The target is BrxF, a P-loop-containing protein of the BREX-3 system from Bacillaceae, shown here as a sequence that may be one domain of it: MEDTLLYKIESELKSIHMRRHQLLFVVSESFNRDISFIAKQIGIPNINLNYELSKVLKNIPAKKRHRNVSNSLKQIVREKNSTILVIDHIEILYDPQLQQDPVALLEDISRNYTLIVSWSGKTNGENLVYADQDHVEYYKRDKTDGVILSQ
The starting design, a minibinder of 94 residues: NDLLEEFLEKIAEEFGVDDEEDLKKIKAELKDYSFIFKNPKYVAVLFAMLKKEYNKAKAAAGGKEPTIEEIIEALQNSLAGFAFRKDEIDEELQ

This is the structural model for those sequences.
């Protein structure tokens, strides 16, 4: 199981530098393993985004945080001093307070960094969905330039 | 004498963290959250959140005791939730 996920990730990484958006979504429900383990195994820095972004944003009044998300995320990524990163625990990006499109934000950063992102929601192979339609944090992106790895 | 030290003692007791280097790692995670440790109601909320995250980690591991790395991740997730939703916590506490 771990070998299967690792193999798939390594296979996608061979060609990801050719892409405009160097973005790989790993749909974590499809795998019985946290991708932070994979990051450790292949020596790629791991970002717990809920933790890192909230730590920066806690010092900004809630209604002003939306203006600072993109720059804060870019700073967090830059400070890892790596051109390839694992990003995990991204649920903070769905919060309406931040007024972000999570996939668009990650696509923007992935022009300059290779991103392996844990997606805690679902996919049909083309879309990315988080939560149910009635949930305040519901998010759906019909199509992404990122690669989706779901099993 | 200090809410922070009481919090660390509860972690050591309830989660079985008795290594001084591990306790230093936990204390380092709390450095930027001193405002929590000036309010005993905040500390109680944080510990309740941490206990929930700890139990999630234990369940995910089939009942095995979480490692220090997993406890730190549970703490990080708890701190993220607390900091981001402080206004909601304040309303619940009044």
């Amino acid at each position: 199981m771990e070998d299967t996920l690792l193999y798939k990730i390594e296979s996608e990484l061979k060609s990801i530098h050719m892409r405009r958006h160097q973005l790989l979504f790993v749909v974590s429900e499809s795998f019985n393993r946290d991708i932070s383990f994979i990051a450790k195994q292949i020596g790629i820095p791991n970002i717990n985004l809920n933790y890192e972004l909230s730590k920066v944003l806690k010092n900004i009044p809630a209604k002003k945080r939306h203006r600072n998300v993109s720059n804060s995320l870019k700073q967090i990524v830059r400070e890892k001093n790596s051109t390839i990163l694992v990003i995990d625990h991204i649920e903070i990006l769905y919060d309406p307070q931040l007024q972000q499109d999570p996939v668009a934000l990650l696509e923007d950063i992935s022009r300059n960094y290779t991103l392996i992102v844990s997606w805690s929601g679902k996919t049909n192979g083309e879309n990315l969905v988080y939560a149910d339609q009635d949930h305040v944090e519901y998010y759906k992106r019909d199509k992404t330039d990122g690669v989706i790895l779901s099993q | 004498n200090d809410l922070l030290e009481e919090f660390l003692e509860k972690i050591a007791e309830e989660f079985g963290v008795d290594d001084e280097e591990d306790l230093k790692k936990i204390k380092a995670e709390l450095k930027d959250y001193s405002f929590i440790f000036k309010n005993p109601k905040y500390v109680a909320v944080l510990f309740a959140m941490l206990k929930k995250e700890y139990n999630k980690a234990k369940a995910a591991a089939g009942g095995k005791e979480p490692t220090i790395e997993e406890i730190i991740e549970a703490l990080q997730n708890s701190l993220a939730g607390f900091a981001f939703r402080k206004d909601e916590i304040d309303e619940e506490l009044q």

BREX systems help bacteria resist phage infection. Nothing here has been measured at the bench: the structures and the binding outcomes alike are computer predictions.

The site on the target is mostly helical. N50, Y51, S54, K55, L57 and K58 form its center, with K40, A62, R65, I92 and Q97 on other helical stretches, N48 on a strand, and R33, H89, D95 and E137 in loops. It therefore mixes an aromatic ring, several amides, a few greasy spots and many positive charges, with acidic residues such as D34, D88 and D95 close by.

The starting binder meets this surface mainly with helix 2, the loop after it, and helix 5. From helix 2, the binder's E29 hydrogen-bonds to the target's Y51, and in the loop Y33 lies against K58. Along helix 5, Q76 and L79 touch Y51, N77 hydrogen-bonds to N48, A80 sits on N50, A83 meets K58, F84 reaches I92, D95, Q97 and L98, and R85 forms salt bridges with D95 and E137. E73 hydrogen-bonds to H89 but also sits near the like-charged D34 and D88. This design is the first running best. Each variant below is built on the running best of its moment and compared with it.

What happens if a small residue on helix 4 grows while an aromatic one on helix 5 becomes aliphatic, as in A61L/F84I? This variant is predicted to bind far better, and both substitutions are carried forward. A61 had no steady target contact, whereas L61 rests against the target's R33. F84 touched I92, D95, Q97 and L98; I84 keeps I92, adds S54, and its backbone hydrogen-bonds to R65 and Q97. Elsewhere, the binder's N77 gains a hydrogen bond to N50, and E73 is no longer close to D34. Compact aliphatic side chains probably suit these two spots, but nothing here separates their shares.

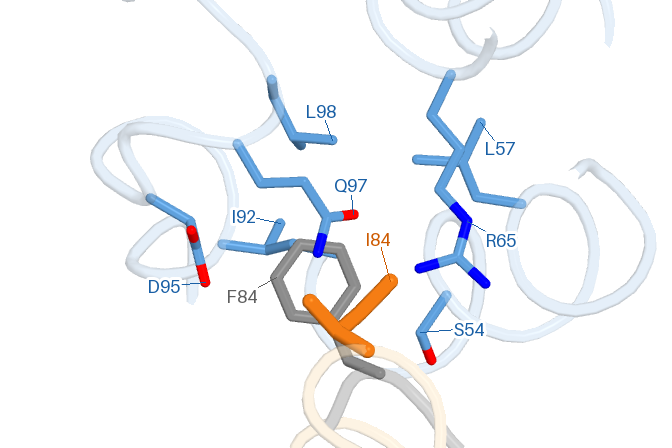
Close-up of F84I, with the old side chain in gray, the new one in orange and the target's S54, L57, R65, I92, D95, Q97 and L98 in blue. Only one of the repeated predictions is pictured each time, with dashes for its possible hydrogen bonds; the description keeps to bonds found in a majority of the models.

Can the binder's A80, in the middle of helix 5, lose its methyl group? The substitution is A80G, and the variant is predicted to bind far worse, so the running best stays as it was. A80 sits snugly on the target's N50, while G80 makes only faint contact with N50 and Y51. Other contacts go too: L61 with R33, N77's hydrogen bond to N50, and I84 with S54. Glycine has no side chain to fill the space and makes helices more flexible, which may be why the damage spreads beyond one residue.

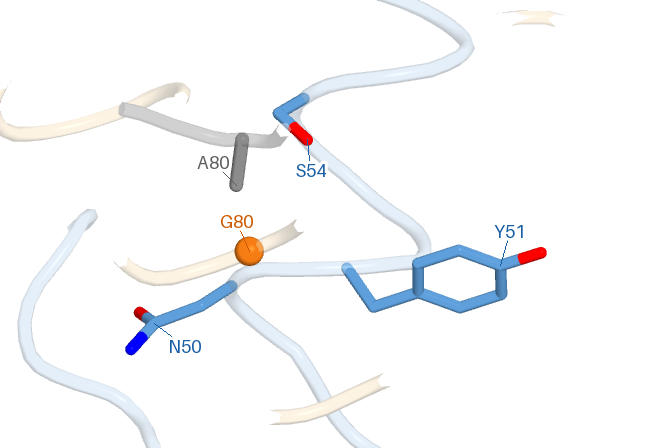
Close-up of A80G beside the target's N50, Y51 and S54.

Does the charge at D87, near the end of helix 5, matter? With D87S, the variant is predicted to bind far worse, and it is set aside. D87 only grazes the target's A62, and with S87 the model no longer settles on a trustworthy placement of the binder. So faint a contact doesn't explain so large a loss, and the cause stays open.

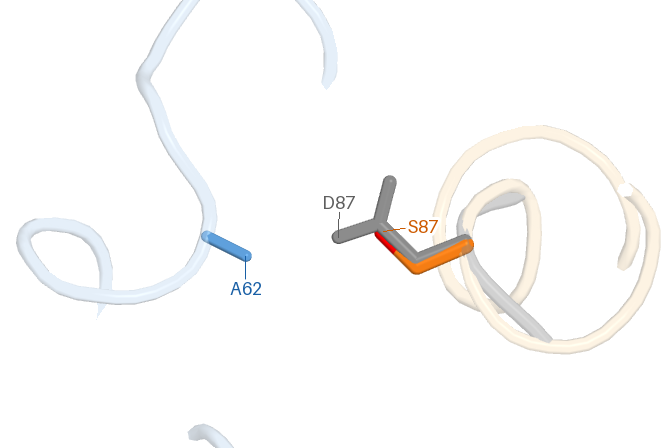
Close-up of D87S, laid onto the earlier design's pose, with the target's A62.

What if the acid at 73 becomes aromatic while the one at 87 gets longer, in E73F/D87E? The pair is predicted to bind worse, and neither substitution is kept. The binder's E73 hydrogen-bonds to the target's H89 but sits near the like-charged D88. F73 escapes that clash and still lies against H89, yet it cannot hydrogen-bond through its side chain. E87 touches A62 and Q97 only lightly. N77 also loses its hydrogen bonds to N48 and N50, and L61 its contact with R33. A bulky, nonpolar ring may be a poor match for this polar patch, though D87E could share the blame.

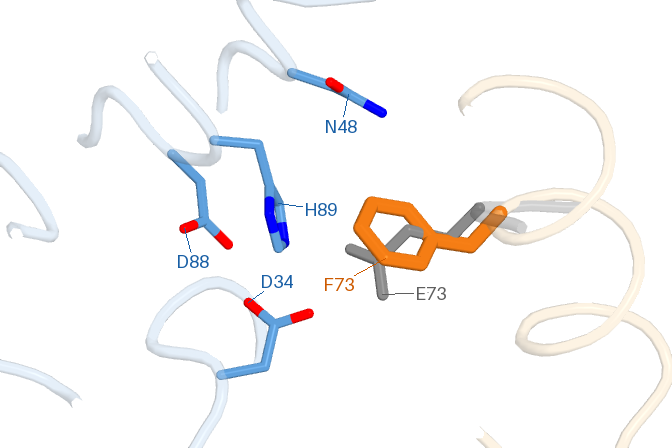
Close-up of E73F near the target's D34, N48, D88 and H89.

Would position 84 accept an aromatic ring again, this time with a hydroxyl, as I84Y? This variant is predicted to bind far worse, so isoleucine stays. I84 touches the target's S54 and I92, and its backbone hydrogen-bonds to R65 and Q97. With Y84, the model has no reliable arrangement to offer. Tyrosine is larger and more polar than isoleucine, and it probably fits this partly greasy spot less well.

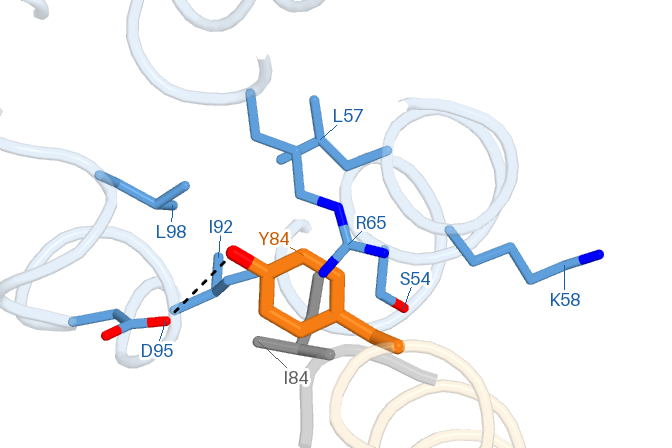
Close-up of I84Y among the target's S54, L57, K58, R65, I92, D95 and L98.

If glycine is too little at position 80, is a slightly larger side chain any better? A80V puts valine there, and the variant is predicted to bind far worse; alanine remains in the running best. A80 rests on the target's N50, but V80 leaves the complex without a dependable predicted pose. Valine's extra bulk is the likely problem, since the space beside N50 seems to suit a side chain of alanine's size.

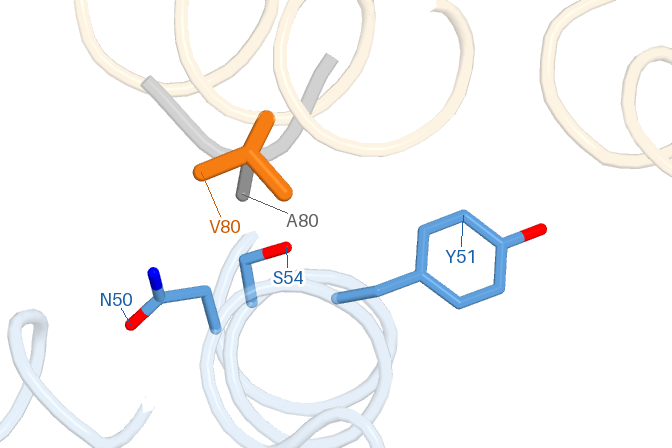
Close-up of A80V beside the target's N50, Y51 and S54.

What does helix 2 gain or lose if an acid facing a tyrosine becomes greasy, as in E29L? The variant is predicted to bind better, and L29 joins the running best. E29 hydrogen-bonds to the target's Y51 through both its side chain and its backbone. L29 gives up those bonds and lies against Y51 instead. Nearby, the binder's D32 now hydrogen-bonds to Y51 and touches K55, and Y33 hydrogen-bonds to S54. A greasy side chain is a natural partner for an aromatic ring, which may be worth more here than the lost hydrogen bonds.

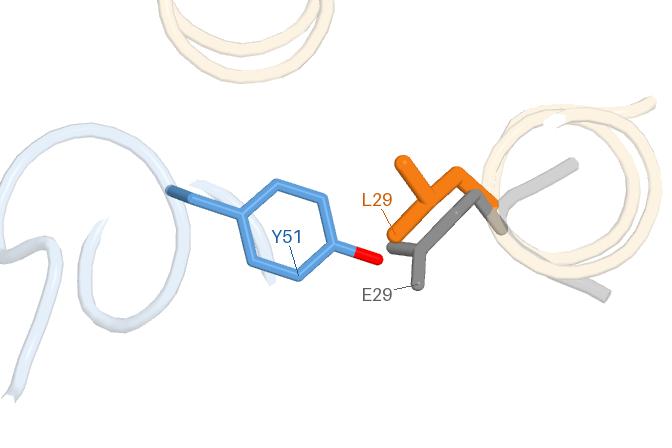
Close-up of E29L against the target's Y51.

Can position 80 carry a charge if a charge is removed at 87, as in A80E/D87S? The double variant is predicted to bind far worse, and the running best is unchanged. A80's contact with the target's N50 and D87's light touch on A62 both disappear along with any credible pose. Glutamate is much larger than alanine and charged, so it probably doesn't fit beside N50. But D87S was just as harmful alone, so the blame can't be divided.

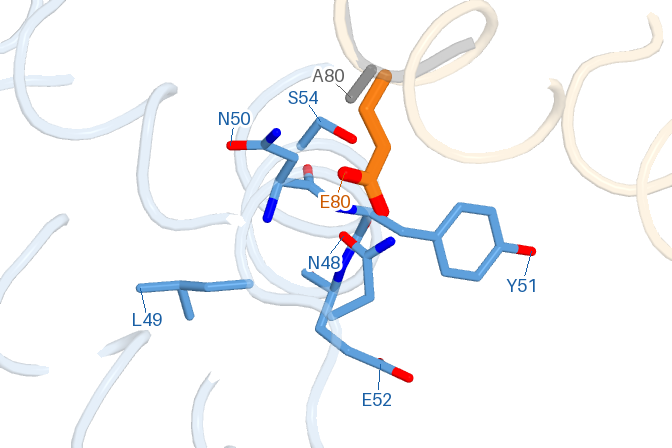
Close-up of A80E, laid onto the earlier design's pose, with the target's N48, L49, N50, Y51, E52 and S54.

What if the amide at Q76 gives way to an aromatic ring while helix 4 takes a small polar change, in A60S/Q76F? This variant is predicted to bind far worse, and both original residues stay. A60 has only slight contact with the target's S30 and F31. Q76 does more, hydrogen-bonding to N48 and lying against Y51. With S60 and F76, no placement of the binder can be trusted. Phenylalanine could still meet Y51 but can't hydrogen-bond to N48, which may be the main loss, although A60S isn't ruled out.

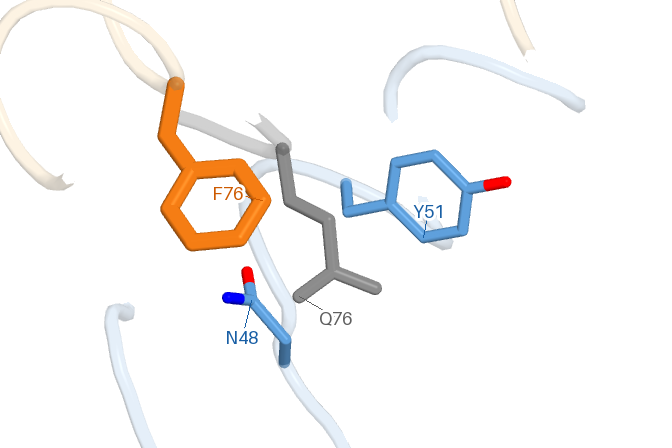
Close-up of Q76F near the target's N48 and Y51.

Could two greasy side chains, Y33L in the loop and A80I on helix 5, do better together? They are predicted to bind far worse, and neither is adopted. The binder's Y33 touches the target's Y51 and K58 and hydrogen-bonds to S54, while A80 sits on N50. With L33 and I80, the predicted complex loses its definite shape. Leucine lacks the hydroxyl that can bond to S54, and isoleucine is bulkier than the alanine it replaces; either could be at fault.

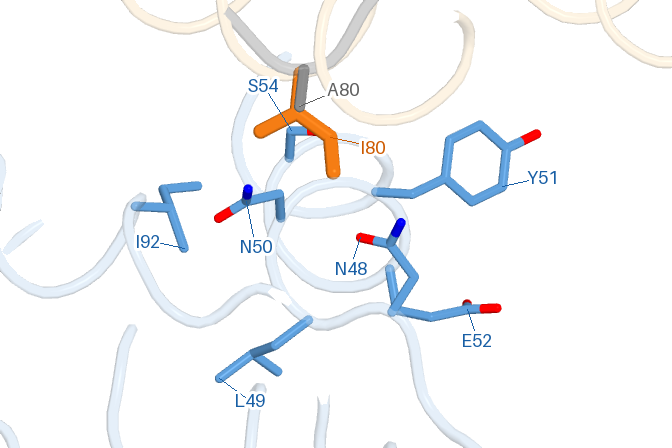
Close-up of A80I, laid onto the earlier design's pose, with the target's N48, L49, N50, Y51, E52, S54 and I92.

Do two substitutions that keep their charge, K64R/E70D, shift anything? The variant is predicted to bind about equally well, so the running best carries on without them. None of the four side chains, old or new, has a steady contact with the target. E73 does gain contact with H89, with no visible benefit. An even result is what one would expect where charge is conserved and the target is hardly involved.

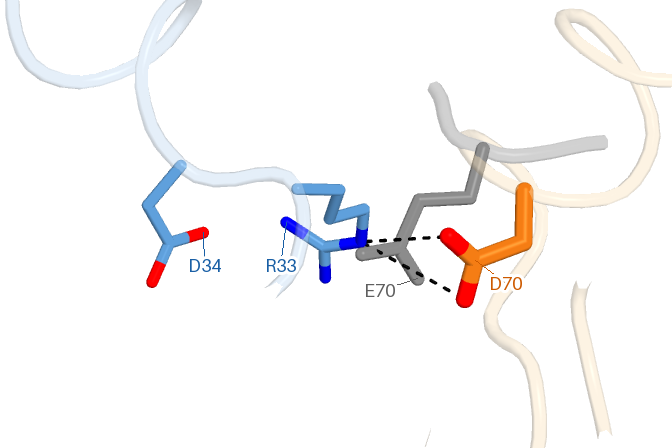
Close-up of E70D near the target's R33 and D34.

Since a leucine now sits at 29, would another suit position 32, as D32L? The variant is predicted to bind far worse, and the aspartate stays. The binder's D32 hydrogen-bonds to the target's Y51 and lies against K55. With L32, the model gives no pose worth relying on. Leucine can neither hydrogen-bond through its side chain nor offer a negative charge to the lysines here, and that probably accounts for the loss.

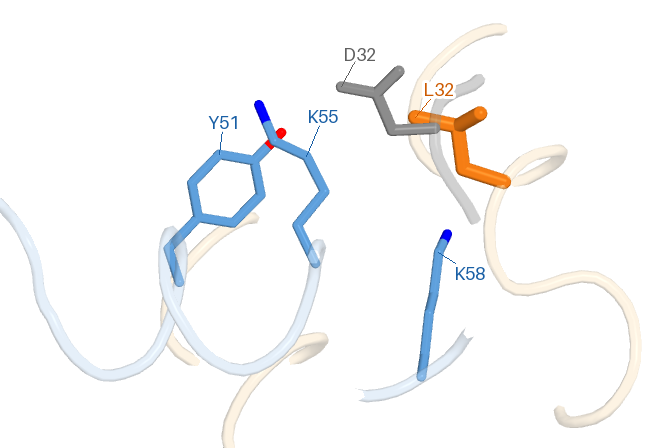
Close-up of D32L near the target's Y51, K55 and K58.

How much of N77's work can a shorter polar side chain do, as in N77S? Not enough, it seems: the variant is predicted to bind far worse, and N77 is retained. N77 hydrogen-bonds to the target's N48, N50 and H89 and also lies against H89. S77 keeps only the bond to N50, and although E73 now touches H89, that doesn't make up the difference. Serine is smaller and lacks the amide, so it likely can't serve several partners at once.

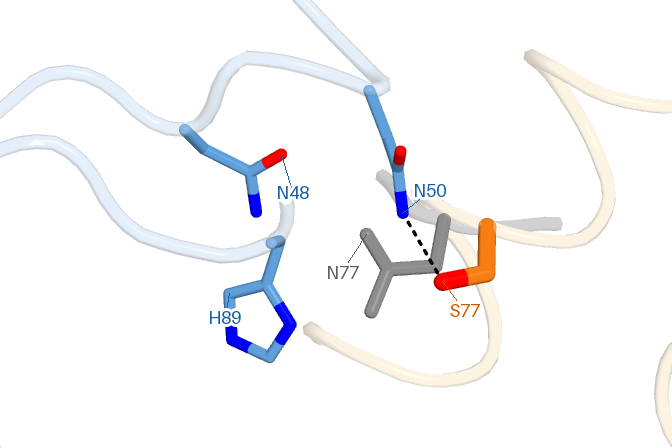
Close-up of N77S with the target's N48, N50 and H89.

What if the acid at 73 becomes small and neutral, as E73S? This variant is predicted to bind better, and S73 enters the running best. E73 hydrogen-bonds to the target's H89 but sits close to the like-charged D88. S73 gives up that bond, keeping only light contact with N48 and H89, while Q76 now also lies against N48. Relief from the repulsion is the likely gain, and serine achieves it without the bulk of the phenylalanine tried earlier.

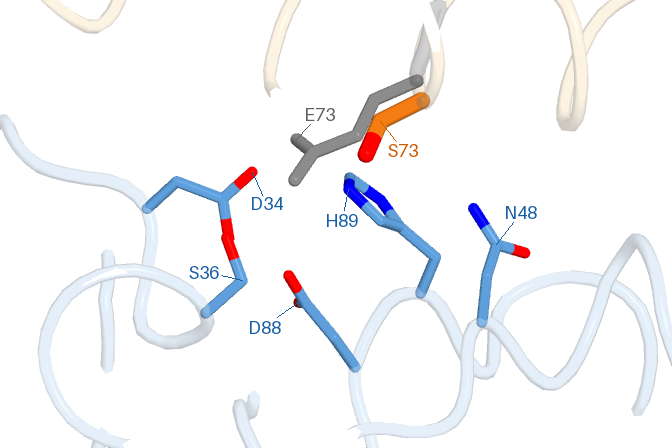
Close-up of E73S near the target's D34, S36, N48, D88 and H89.

With S73 in place, does N77S fare differently when K25V joins it on helix 2? The pair is predicted to bind worse, so neither is kept. Residue 25 has no steady target contact as lysine or as valine. S77 again holds only N50, losing N48 and H89. Some contacts appear, D32 with Y51, Y33 with K55 and S73 with H89, but they don't compensate. The lost asparagine bonds are the likeliest reason, though K25V may contribute.

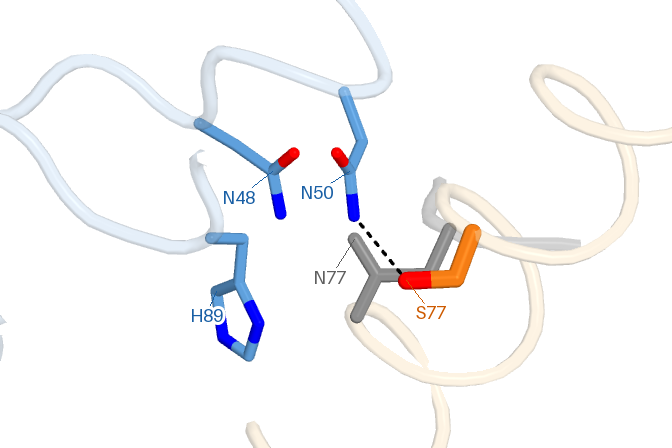
Close-up of N77S, in the variant that also carries K25V, with the target's N48, N50 and H89.

The overall best is therefore the design carrying A61L/F84I/E29L/E73S, predicted to bind far better than the starting one: NDLLEEFLEKIAEEFGVDDEEDLKKIKALLKDYSFIFKNPKYVAVLFAMLKKEYNKAKAALGGKEPTIEEIISALQNSLAGFAIRKDEIDEELQ

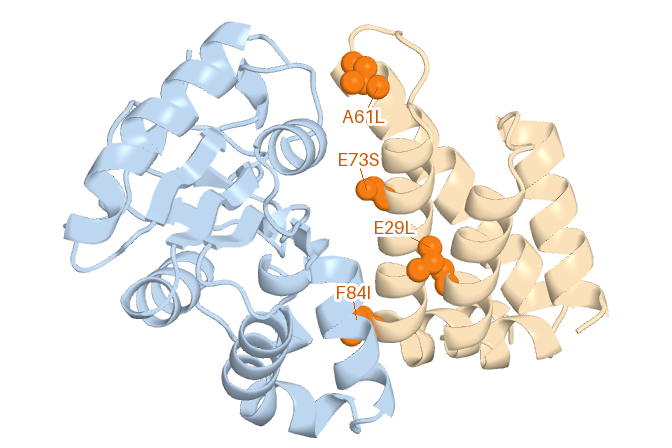
The whole final complex, with the target in pale blue, the binder in pale orange and the side chains that differ from the start shown as orange spheres.

What does this target want from a binder? The predictions favor a greasy side chain at 29 against the target's Y51, with an acid at 32 and a tyrosine at 33 reaching Y51, S54 and the lysines K55 and K58. The case for Y33 is less certain, because it was changed only together with A80.

On helix 5, they favor amides at 76 and 77 for N48, N50 and H89. N77 is the better supported of the two, since serine fell short there twice, while Q76 was tested only alongside A60S. Position 80 wants alanine: glycine and valine each failed alone, and glutamate and isoleucine failed in company. Position 84 favors isoleucine over tyrosine, and probably over phenylalanine, though that swap came with A61L. Position 73 does best small and neutral, away from the acid of D88. D87 is best left alone, even though its contacts don't say why.

The salt bridges from the binder's E69 to K40 and from R85 to D95 and E137 also belong to the final interface, but neither residue was varied. The things to avoid are bulk beside N50, acids near D88, and greasy replacements for side chains that hydrogen-bond to the target, unless, as at 29, there is an aromatic ring to receive them.